# Antibody Fv substitutions against a Bacillaceae FeS cluster biogenesis domain-containing protein

Target, FeS cluster biogenesis domain-containing protein: MKVHFTELAKDQLDSYYNEHQQQAGLQLLYDTDGCGCSVDGVFILTIQDEQEHVDMELSSNYRPVGIESRHAVFLDEEMTVDFLPKYQTFMLKSDQQIINPRMRFVSRRENDGEET

Starting Fv, numbered sequentially along each chain: VH: QVQLPESGPRLVKPSETLSLTCSVSGESIDYEDYSWTWIRQHPGKGLEWIGNINNLGFKYYSPSLKTRLTISIDTSKNQFYLRLNSATAADTAVYYCARINFISDDDTVNIFLMDVWGQGTTVTVSS VL: DIVMTQSPLSLPVTPGEPASISCRSSQSLVDSNGNNLLDWYLQKPGQSPQLLIYLVSNRFSGVPDRFSGSGSGTYFTLKISRVEAEDVGVYYCMQDYDDLPTFGQGTKVEIK

Backbone model:
Amino acid sequence: MKVHFTELAKDQLDSYYNEHQQQAGLQLLYDTDGCGCSVDGVFILTIQDEQEHVDMELSSNYRPVGIESRHAVFLDEEMTVDFLPKYQTFMLKSDQQIINPRMRFVSRRENDGEET
Amino acid sequence: QVQLPESGPRLVKPSETLSLTCSVSGESIDYEDYSWTWIRQHPGKGLEWIGNINNLGFKYYSPSLKTRLTISIDTSKNQFYLRLNSATAADTAVYYCARINFISDDDTVNIFLMDVWGQGTTVTVSS
Amino acid sequence: DIVMTQSPLSLPVTPGEPASISCRSSQSLVDSNGNNLLDWYLQKPGQSPQLLIYLVSNRFSGVPDRFSGSGSGTYFTLKISRVEAEDVGVYYCMQDYDDLPTFGQGTKVEIK
Repeated sequence: MKVHFTELAKDQLDSYYNEHQQQAGLQLLYDTDGCGCSVDGVFILTIQDEQEHVDMELSSNYRPVGIESRHAVFLDEEMTVDFLPKYQTFMLKSDQQIINPRMRFVSRRENDGEET
Repeated sequence: QVQLPESGPRLVKPSETLSLTCSVSGESIDYEDYSWTWIRQHPGKGLEWIGNINNLGFKYYSPSLKTRLTISIDTSKNQFYLRLNSATAADTAVYYCARINFISDDDTVNIFLMDVWGQGTTVTVSS
Repeated sequence: DIVMTQSPLSLPVTPGEPASISCRSSQSLVDSNGNNLLDWYLQKPGQSPQLLIYLVSNRFSGVPDRFSGSGSGTYFTLKISRVEAEDVGVYYCMQDYDDLPTFGQGTKVEIK
């Protein structure tokens, strides 16, 4: 399972990493907090931290990218993370579909701000 | 009522840095569905889009200004900033900040609206 | 850059009469979903610009129904069915099709 970051996506993430002195890898996190059911979640892009239960690593042309393996069913074998400058947002897509046309980047999950 | 007053020096000498602040009131700038932009209006001319920034510091600059331009954000002060290095007389303009609102009726459609504007501040670049 | 060309650049009107402003883009503004990414702004005298119409024909909140937009592809029109004194100002079309939004040069509507 592979994820390709476009040059625009890498440039924006590099700027964020440098400004905030981040070193950790990335995670595609399946967020269900807004819907309350497991099939209606959306993927967000976030920075891995020690509290995340990442058990699967994707092949990446950028930084290490982790997921929870139980969510792989919602993804495709080859994916792209793009950045849309006009909308100031990331996009997760494959040749088969757009997985998330407005993928948020979250430096912490809503409930993670107090743990580390 | 959301307001976006612009502030900064109204006179800038050539080769110096033009620096402006947009102070957002009536809402938090730390919100994922908005971005914040600078636009300028040259004397006797139309509008020119300069660049934008979101709450996480992701940014995009007009290619014509990119090499001289820095846009930054401070969510703790509810402000975002414009810095334009090596000012020339061609940079004389009224500068506006504005909110970009992204609206979608469907997950595949993004609508780009500059729906709230500041009052504008005139910056003159001259000796 | 997508070049936006407005016509006319100056439009003297008599109150109560209709007005029409055209906008032409150097390339198609149709996205992959069939939407035309063309908006209209109005700058009244002494004020900052305000959003008037988005996606060709949708009136923004608070915009009177005497304003209407039409067009597709590379050619778009803003119409005012009956001009009122408060409608004076400079009208700008804008494309948000590509990463760099660009404006027309403006149409100044004024009472003759």

Every structure and outcome here came from computational prediction, and none was measured in a lab.

## Step 1

Against the target, heavy-chain N54->S and L56->I with light-chain Y97->L made for a worse predicted binder. In CDR-H2, S54 still touched target Q88 but lacked the hydrogen bonds N54 had made to it. Heavy-chain I56 kept its contact with target F105, and light-chain L97 kept the backbone hydrogen bond to target K86. The lost Q88 bonds were a plausible cause, though no substitution was tested alone.

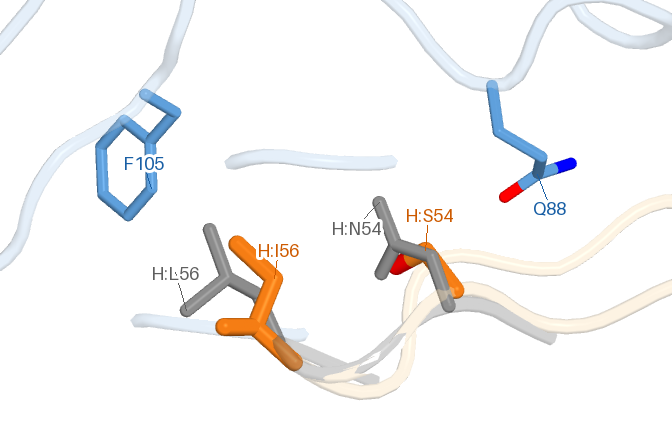
Heavy-chain L56->I and N54->S near target Q88 and F105, with old side chains gray, new ones orange and target residues blue. Only one of the repeated predictions is pictured each time, with dashes for its possible hydrogen bonds; a bond that most other predictions lack is treated as absent in the text.

## Step 2

Predicted affinity following light-chain L37->F turned out about the same. In CDR-L1, leucine had only grazed target K86 and Y87, whereas the larger ring rested against K86. Heavy-chain F102 lost its own contact with that lysine, so one contact may simply have replaced another. The baseline stayed.

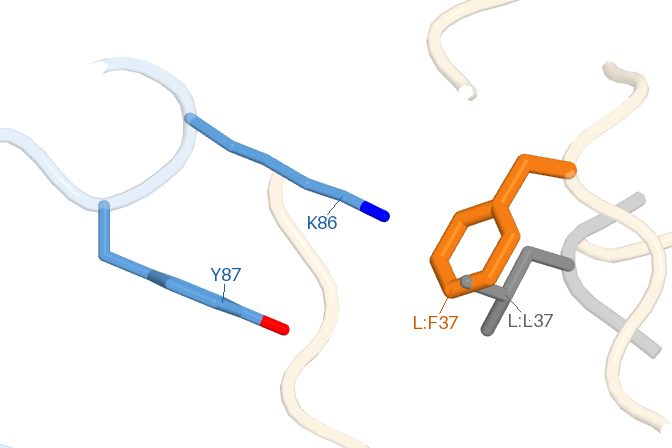
Light-chain L37->F beside target K86 and Y87.

## Step 3

The model suggested that heavy-chain I53->V and F58->H with light-chain D96->S severely hindered recognition of the target. The complex could not be placed reliably, leaving no new contacts to read. Heavy-chain F58 had nestled among target Q12, Y16, F83, F90 and F105, a largely aromatic patch that probably suited the smaller, polar histidine poorly. The other substitutions could also have contributed.

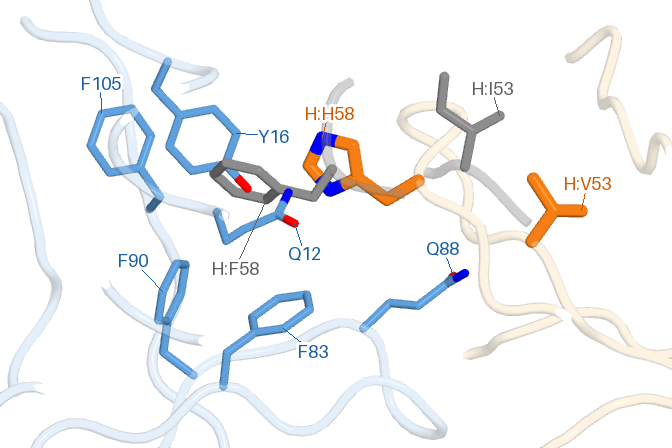
Heavy-chain F58->H and I53->V with target Q12, Y16, F83, Q88, F90 and F105.

## Step 4

Heavy-chain L56->F made for a better predicted binder. Leucine at this CDR-H2 position had contacted target F105, while phenylalanine reached both F105 and the helical Y16. The broader ring probably covered more of the aromatic patch. This design became the baseline.

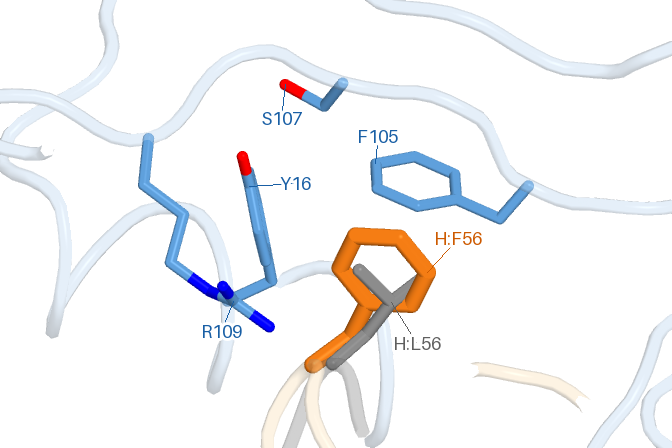
Heavy-chain L56->F with target Y16, F105, S107 and R109.

## Step 5

With heavy-chain N55->F and light-chain D99->S, computed affinity turned out lower. Neither residue at heavy-chain 55 engaged the target consistently. In CDR-L3, D99 had lain against target P85, which the shorter serine only brushed. That loosening may have mattered, as might an indirect effect of the new ring on CDR-H2.

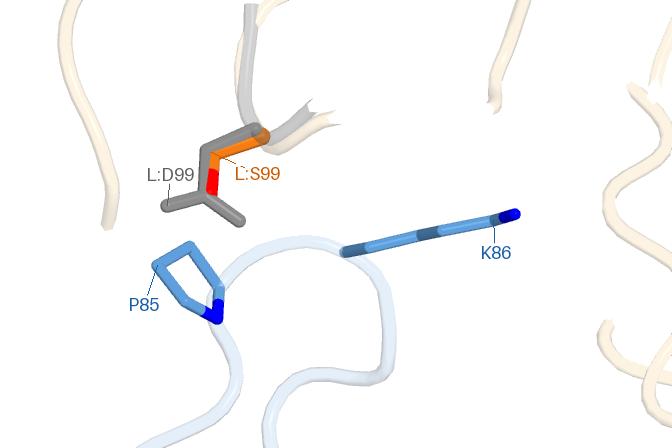
Light-chain D99->S near target P85 and K86.

## Step 6

Modelling suggested that heavy-chain Y60->L with light-chain D98->S hindered recognition. Heavy-chain L60 still met target P85, light-chain 98 remained at the fringe of target K86, and heavy-chain K59 gained a salt bridge to target E19. These contacts did not explain the decline, although aromatic rings often stack well against proline.

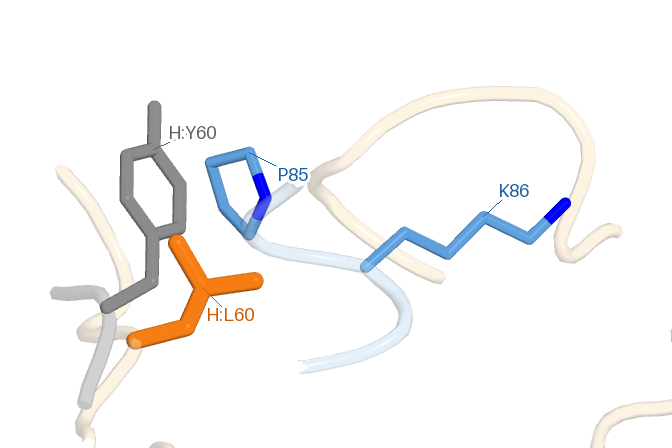
Heavy-chain Y60->L beside target P85 and K86.

## Step 7

Heavy-chain S35->G, G57->D and F58->Y gave a worse predicted binder. Glycine removed the hydrogen bond from CDR-H1 S35 to target Q88, and D57 found no lasting partner. Y58 kept target Q12 and F83 but lost Y16, F90 and F105. The pose shifted, and heavy-chain N52 and N54 also lost hydrogen bonds to Q88. Both the aromatic patch and the glutamine's bonding were disturbed, so the hydroxyl of Y58 could not be singled out.

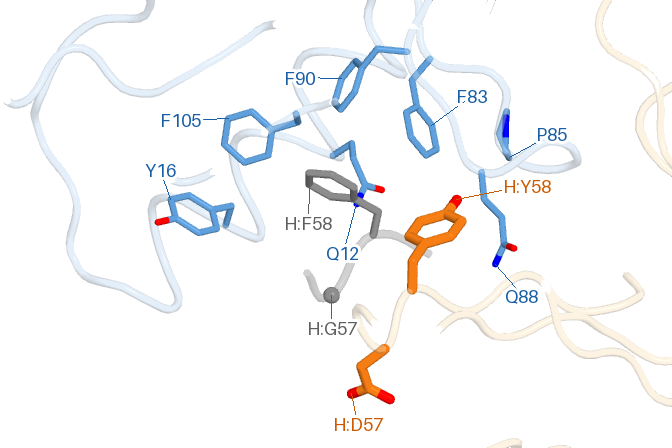
Heavy-chain F58->Y and G57->D with target Q12, Y16, F83, Q88, F90 and F105.

## Step 8

Expected affinity following heavy-chain F102->L and I111->L turned out higher. In CDR-H3, L102 kept target Y87 but released K86, while L111 came lightly against Y87, where isoleucine had made no lasting contact. Light-chain Y97 regained a backbone hydrogen bond to target K86. The leucines may have fitted better around this target loop, though their effects were not separable. Both entered the baseline.

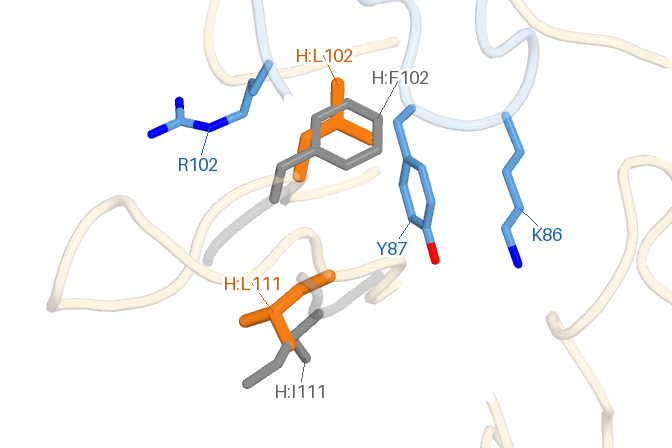
Heavy-chain F102->L and I111->L near target K86, Y87 and R102.

## Step 9

The model indicated that heavy-chain N54->Q greatly hindered recognition. Q54 still touched target Q88, but the backbone hydrogen bond to it disappeared. So did the bonds from heavy-chain K59 to target Q12 and from light-chain Y97 to target K86, and new contacts elsewhere did not compensate. Glutamine is only a methylene longer, and the shorter serine had also lost Q88 bonding in step 1, suggesting that this site depended on asparagine's particular geometry.

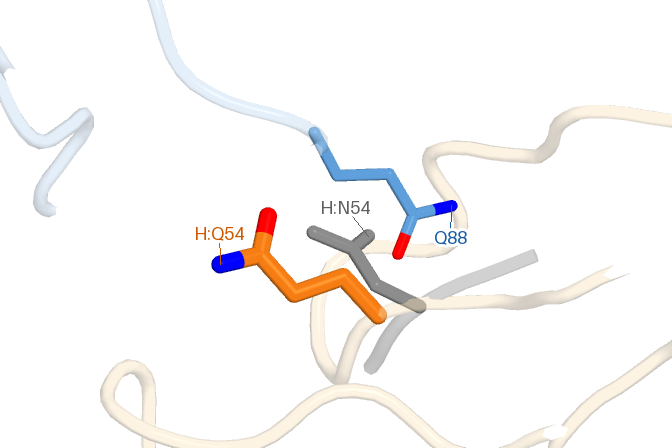
Heavy-chain N54->Q next to target Q88.

## Step 10

Against the target, heavy-chain N110->W and F112->E made for a poorer binder in the prediction. W110 added target R102 to the existing Y87 contact, and E112 stayed against target K86 while hydrogen bonding to the Y87 backbone. However, heavy-chain E32 no longer nestled against target R104, and light-chain Y97 lost its K86 bond. The added bulk or charge in CDR-H3 may have cost more than the local gains returned.

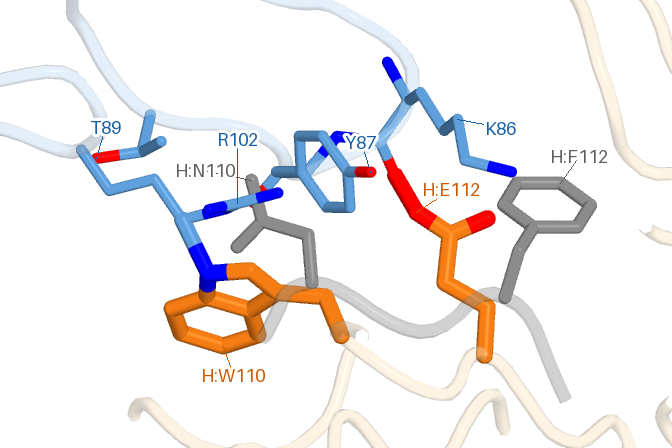
Heavy-chain N110->W and F112->E with target K86, Y87, T89 and R102.

## Step 11

Modelled affinity after heavy-chain E32->R, D33->G and N52->T turned out far lower. Both CDR-H1 acids had formed salt bridges with target R104. Now R32 put a positive charge beside that arginine, and G33 no longer engaged it. T52 also lost the hydrogen bond N52 had made to target Q88. Repulsion and lost polar pairing probably both contributed.

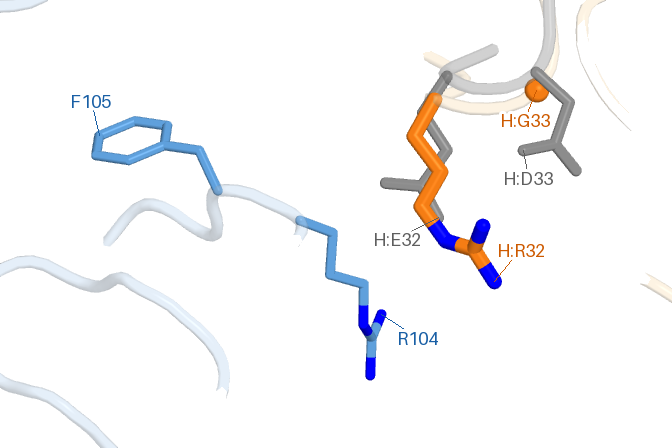
Heavy-chain E32->R and D33->G near target R104 and F105.

## Step 12

The prediction was that heavy-chain S35->D with L111->P severely impaired recognition. No dependable bound arrangement emerged. S35 had sat against target Q88, where a charged carboxylate may have been hard to accommodate. Proline, replacing a leucine that skimmed target Y87, could have distorted the CDR-H3 backbone. Either might have been responsible.

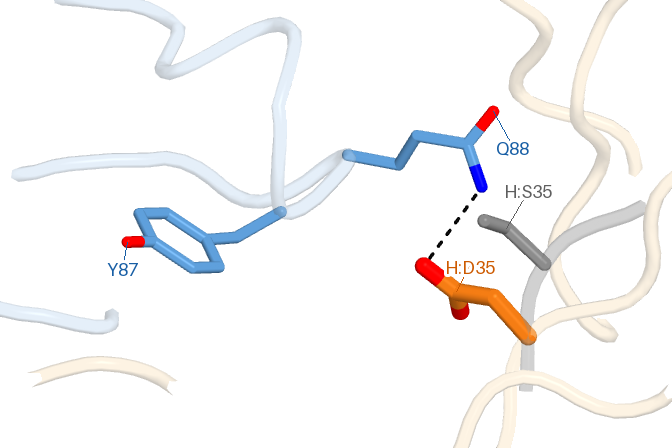
Heavy-chain S35->D with target Y87 and Q88.

## Step 13

Heavy-chain I53->A, G57->K and I103->E produced a far worse predicted binder. A53 remained marginal to target Q88, and K57 made no consistent contact. E103 lost the contact isoleucine had with target R102 and formed no salt bridge despite its opposite charge. The pose moved, with heavy-chain F56 leaving target Y16 and F105 and heavy-chain K59 losing its bond to target Q12. As in step 7, replacing G57 accompanied a shift, hinting that CDR-H2 needed glycine's flexibility or small size.

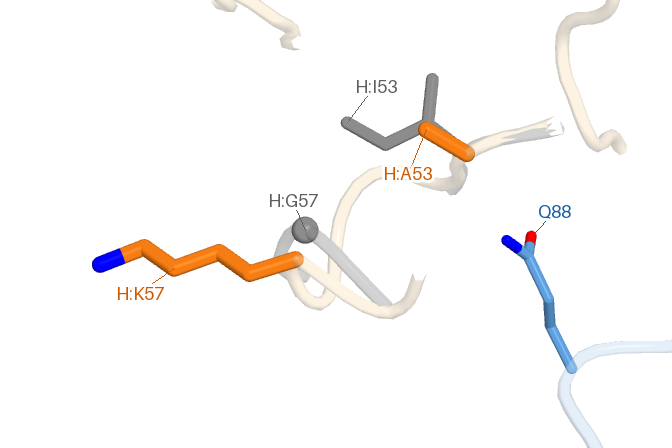
Heavy-chain G57->K and I53->A near target Q88, with the old binder superimposed on the new pose.

## Step 14

Predicted affinity following heavy-chain F56->L and I103->L with light-chain D96->K turned out essentially unchanged. Heavy-chain L56 gave up target Y16, while L103 preserved the contact with target R102. Light-chain K96 still bonded to target K86 through its backbone, which may explain why the charge reversal was tolerated. Undoing step 4 carried no evident cost, so either the other substitutions offset it or the ring mattered less in this background. The baseline kept F56.

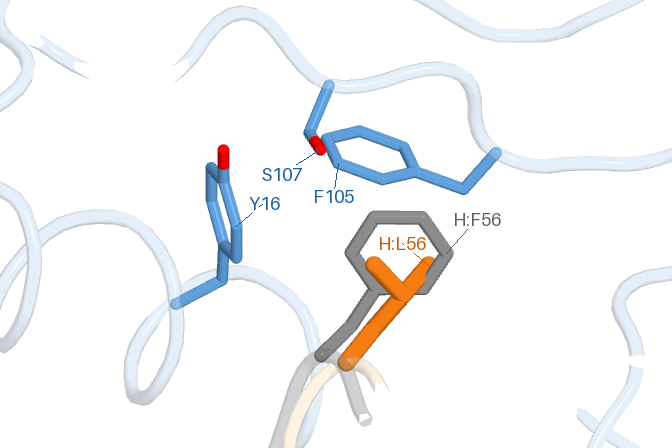
Heavy-chain F56->L with target Y16, F105 and S107.

## Step 15

The model suggested that heavy-chain N110->D did not appreciably affect recognition. Aspartate kept the contact with target Y87 and added a salt bridge to target R102. Such a bridge can yield little when both charges must shed water to form it. The substitution was not retained at this step.

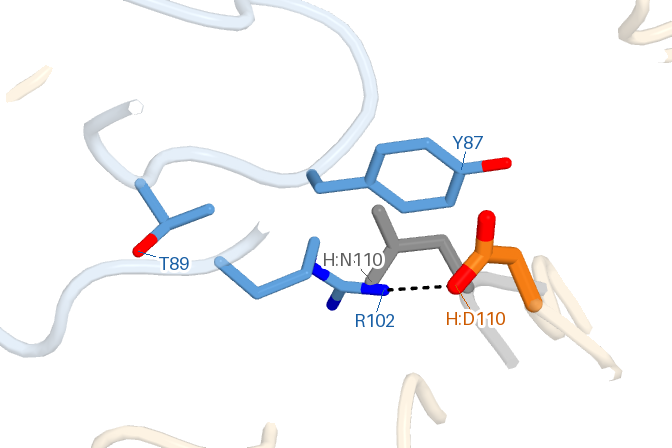
Heavy-chain N110->D with target Y87, T89 and R102.

## Step 16

Heavy-chain F112->A left the predicted strength of binding about where it was. Alanine still touched target K86. Heavy-chain N52 gained a hydrogen bond to the target P85 backbone, while light-chain Y97 lost its K86 bond. The ring appeared dispensable, but the baseline retained F112.

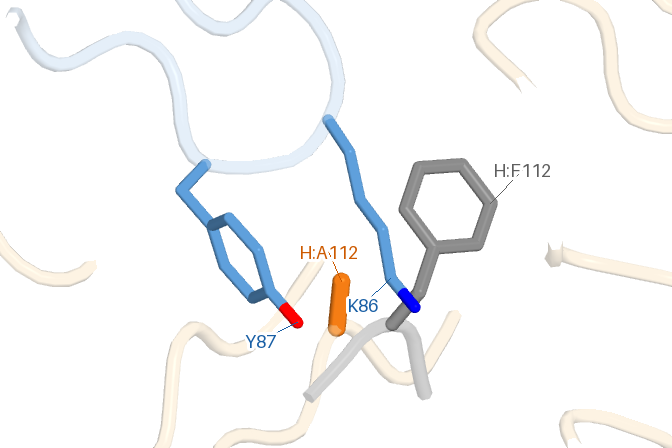
Heavy-chain F112->A beside target K86 and Y87.

## Step 17

Computed affinity with heavy-chain T108->G and N110->D plus light-chain V56->A turned out higher. D110 again bridged to target R102, and light-chain D96 gained a salt bridge to target K86, although light-chain Y97 lost its bond there. Neither heavy-chain 108 nor light-chain 56, in CDR-L2, held a contact before or after. Since N110->D alone had been neutral, the smaller residues may have helped indirectly by letting the loops settle. All three substitutions were carried forward.

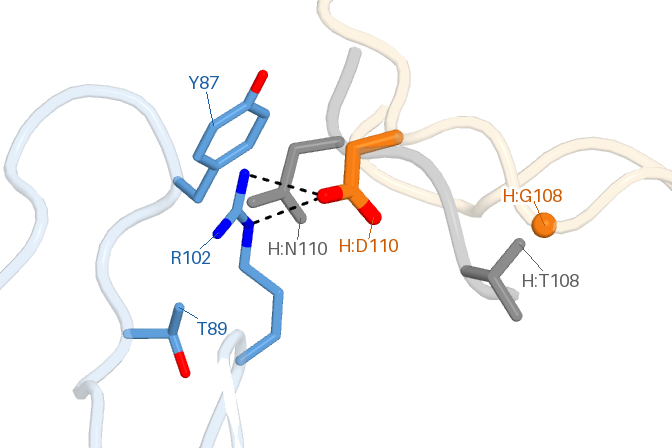
Heavy-chain N110->D and T108->G with target Y87, T89 and R102.

## The resulting design

Step 17 gave the best design overall, with a confidently modelled interface and far better predicted binding than the start. It carried heavy-chain L56->F, F102->L, T108->G, N110->D and I111->L, plus light-chain V56->A.

Final Fv: VH: QVQLPESGPRLVKPSETLSLTCSVSGESIDYEDYSWTWIRQHPGKGLEWIGNINNFGFKYYSPSLKTRLTISIDTSKNQFYLRLNSATAADTAVYYCARINLISDDDGVDLFLMDVWGQGTTVTVSS VL: DIVMTQSPLSLPVTPGEPASISCRSSQSLVDSNGNNLLDWYLQKPGQSPQLLIYLASNRFSGVPDRFSGSGSGTYFTLKISRVEAEDVGVYYCMQDYDDLPTFGQGTKVEIK

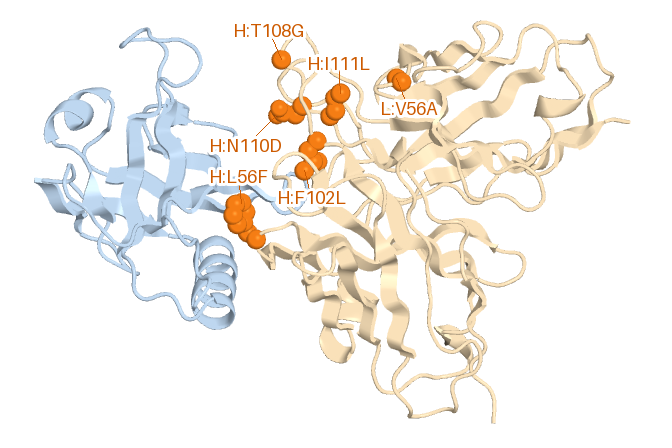
The whole final complex, with the target pale blue, the binder pale orange and side chains that differ from the start as orange spheres.

## What the predictions favored for this target

The predictions favored nonpolar rings on the target's Y16, F83, F90 and F105 patch. Heavy-chain F58 was central, and F56 extended the coverage, although leucine sufficed in one combination. Beside them, heavy-chain K59 bonded to the target helix at Q12, S15 and E19.

Target Q88 was best served by compact, neutral polar residues: heavy-chain S35, N52 and especially N54. The target's P85 to Y87 loop was held by heavy-chain Y60, L102, D110 and F112 and light-chain D96 and D99. Leucines at heavy-chain 102 and 111 were favored as a pair, while 112 needed no ring.

Acids suited the target's basic residues, with heavy-chain E32 facing R104, heavy-chain D110 facing R102 and light-chain D96 facing K86. An added salt bridge alone, however, did not guarantee a predicted gain.

The clearest substitution to avoid was heavy-chain N54->Q. Tested only in combinations, a positive charge facing target R104 was also disfavored, as were, on the heavy chain, polar rings at 58, replacements for S35 or G57, glutamate at 103 and proline at 111.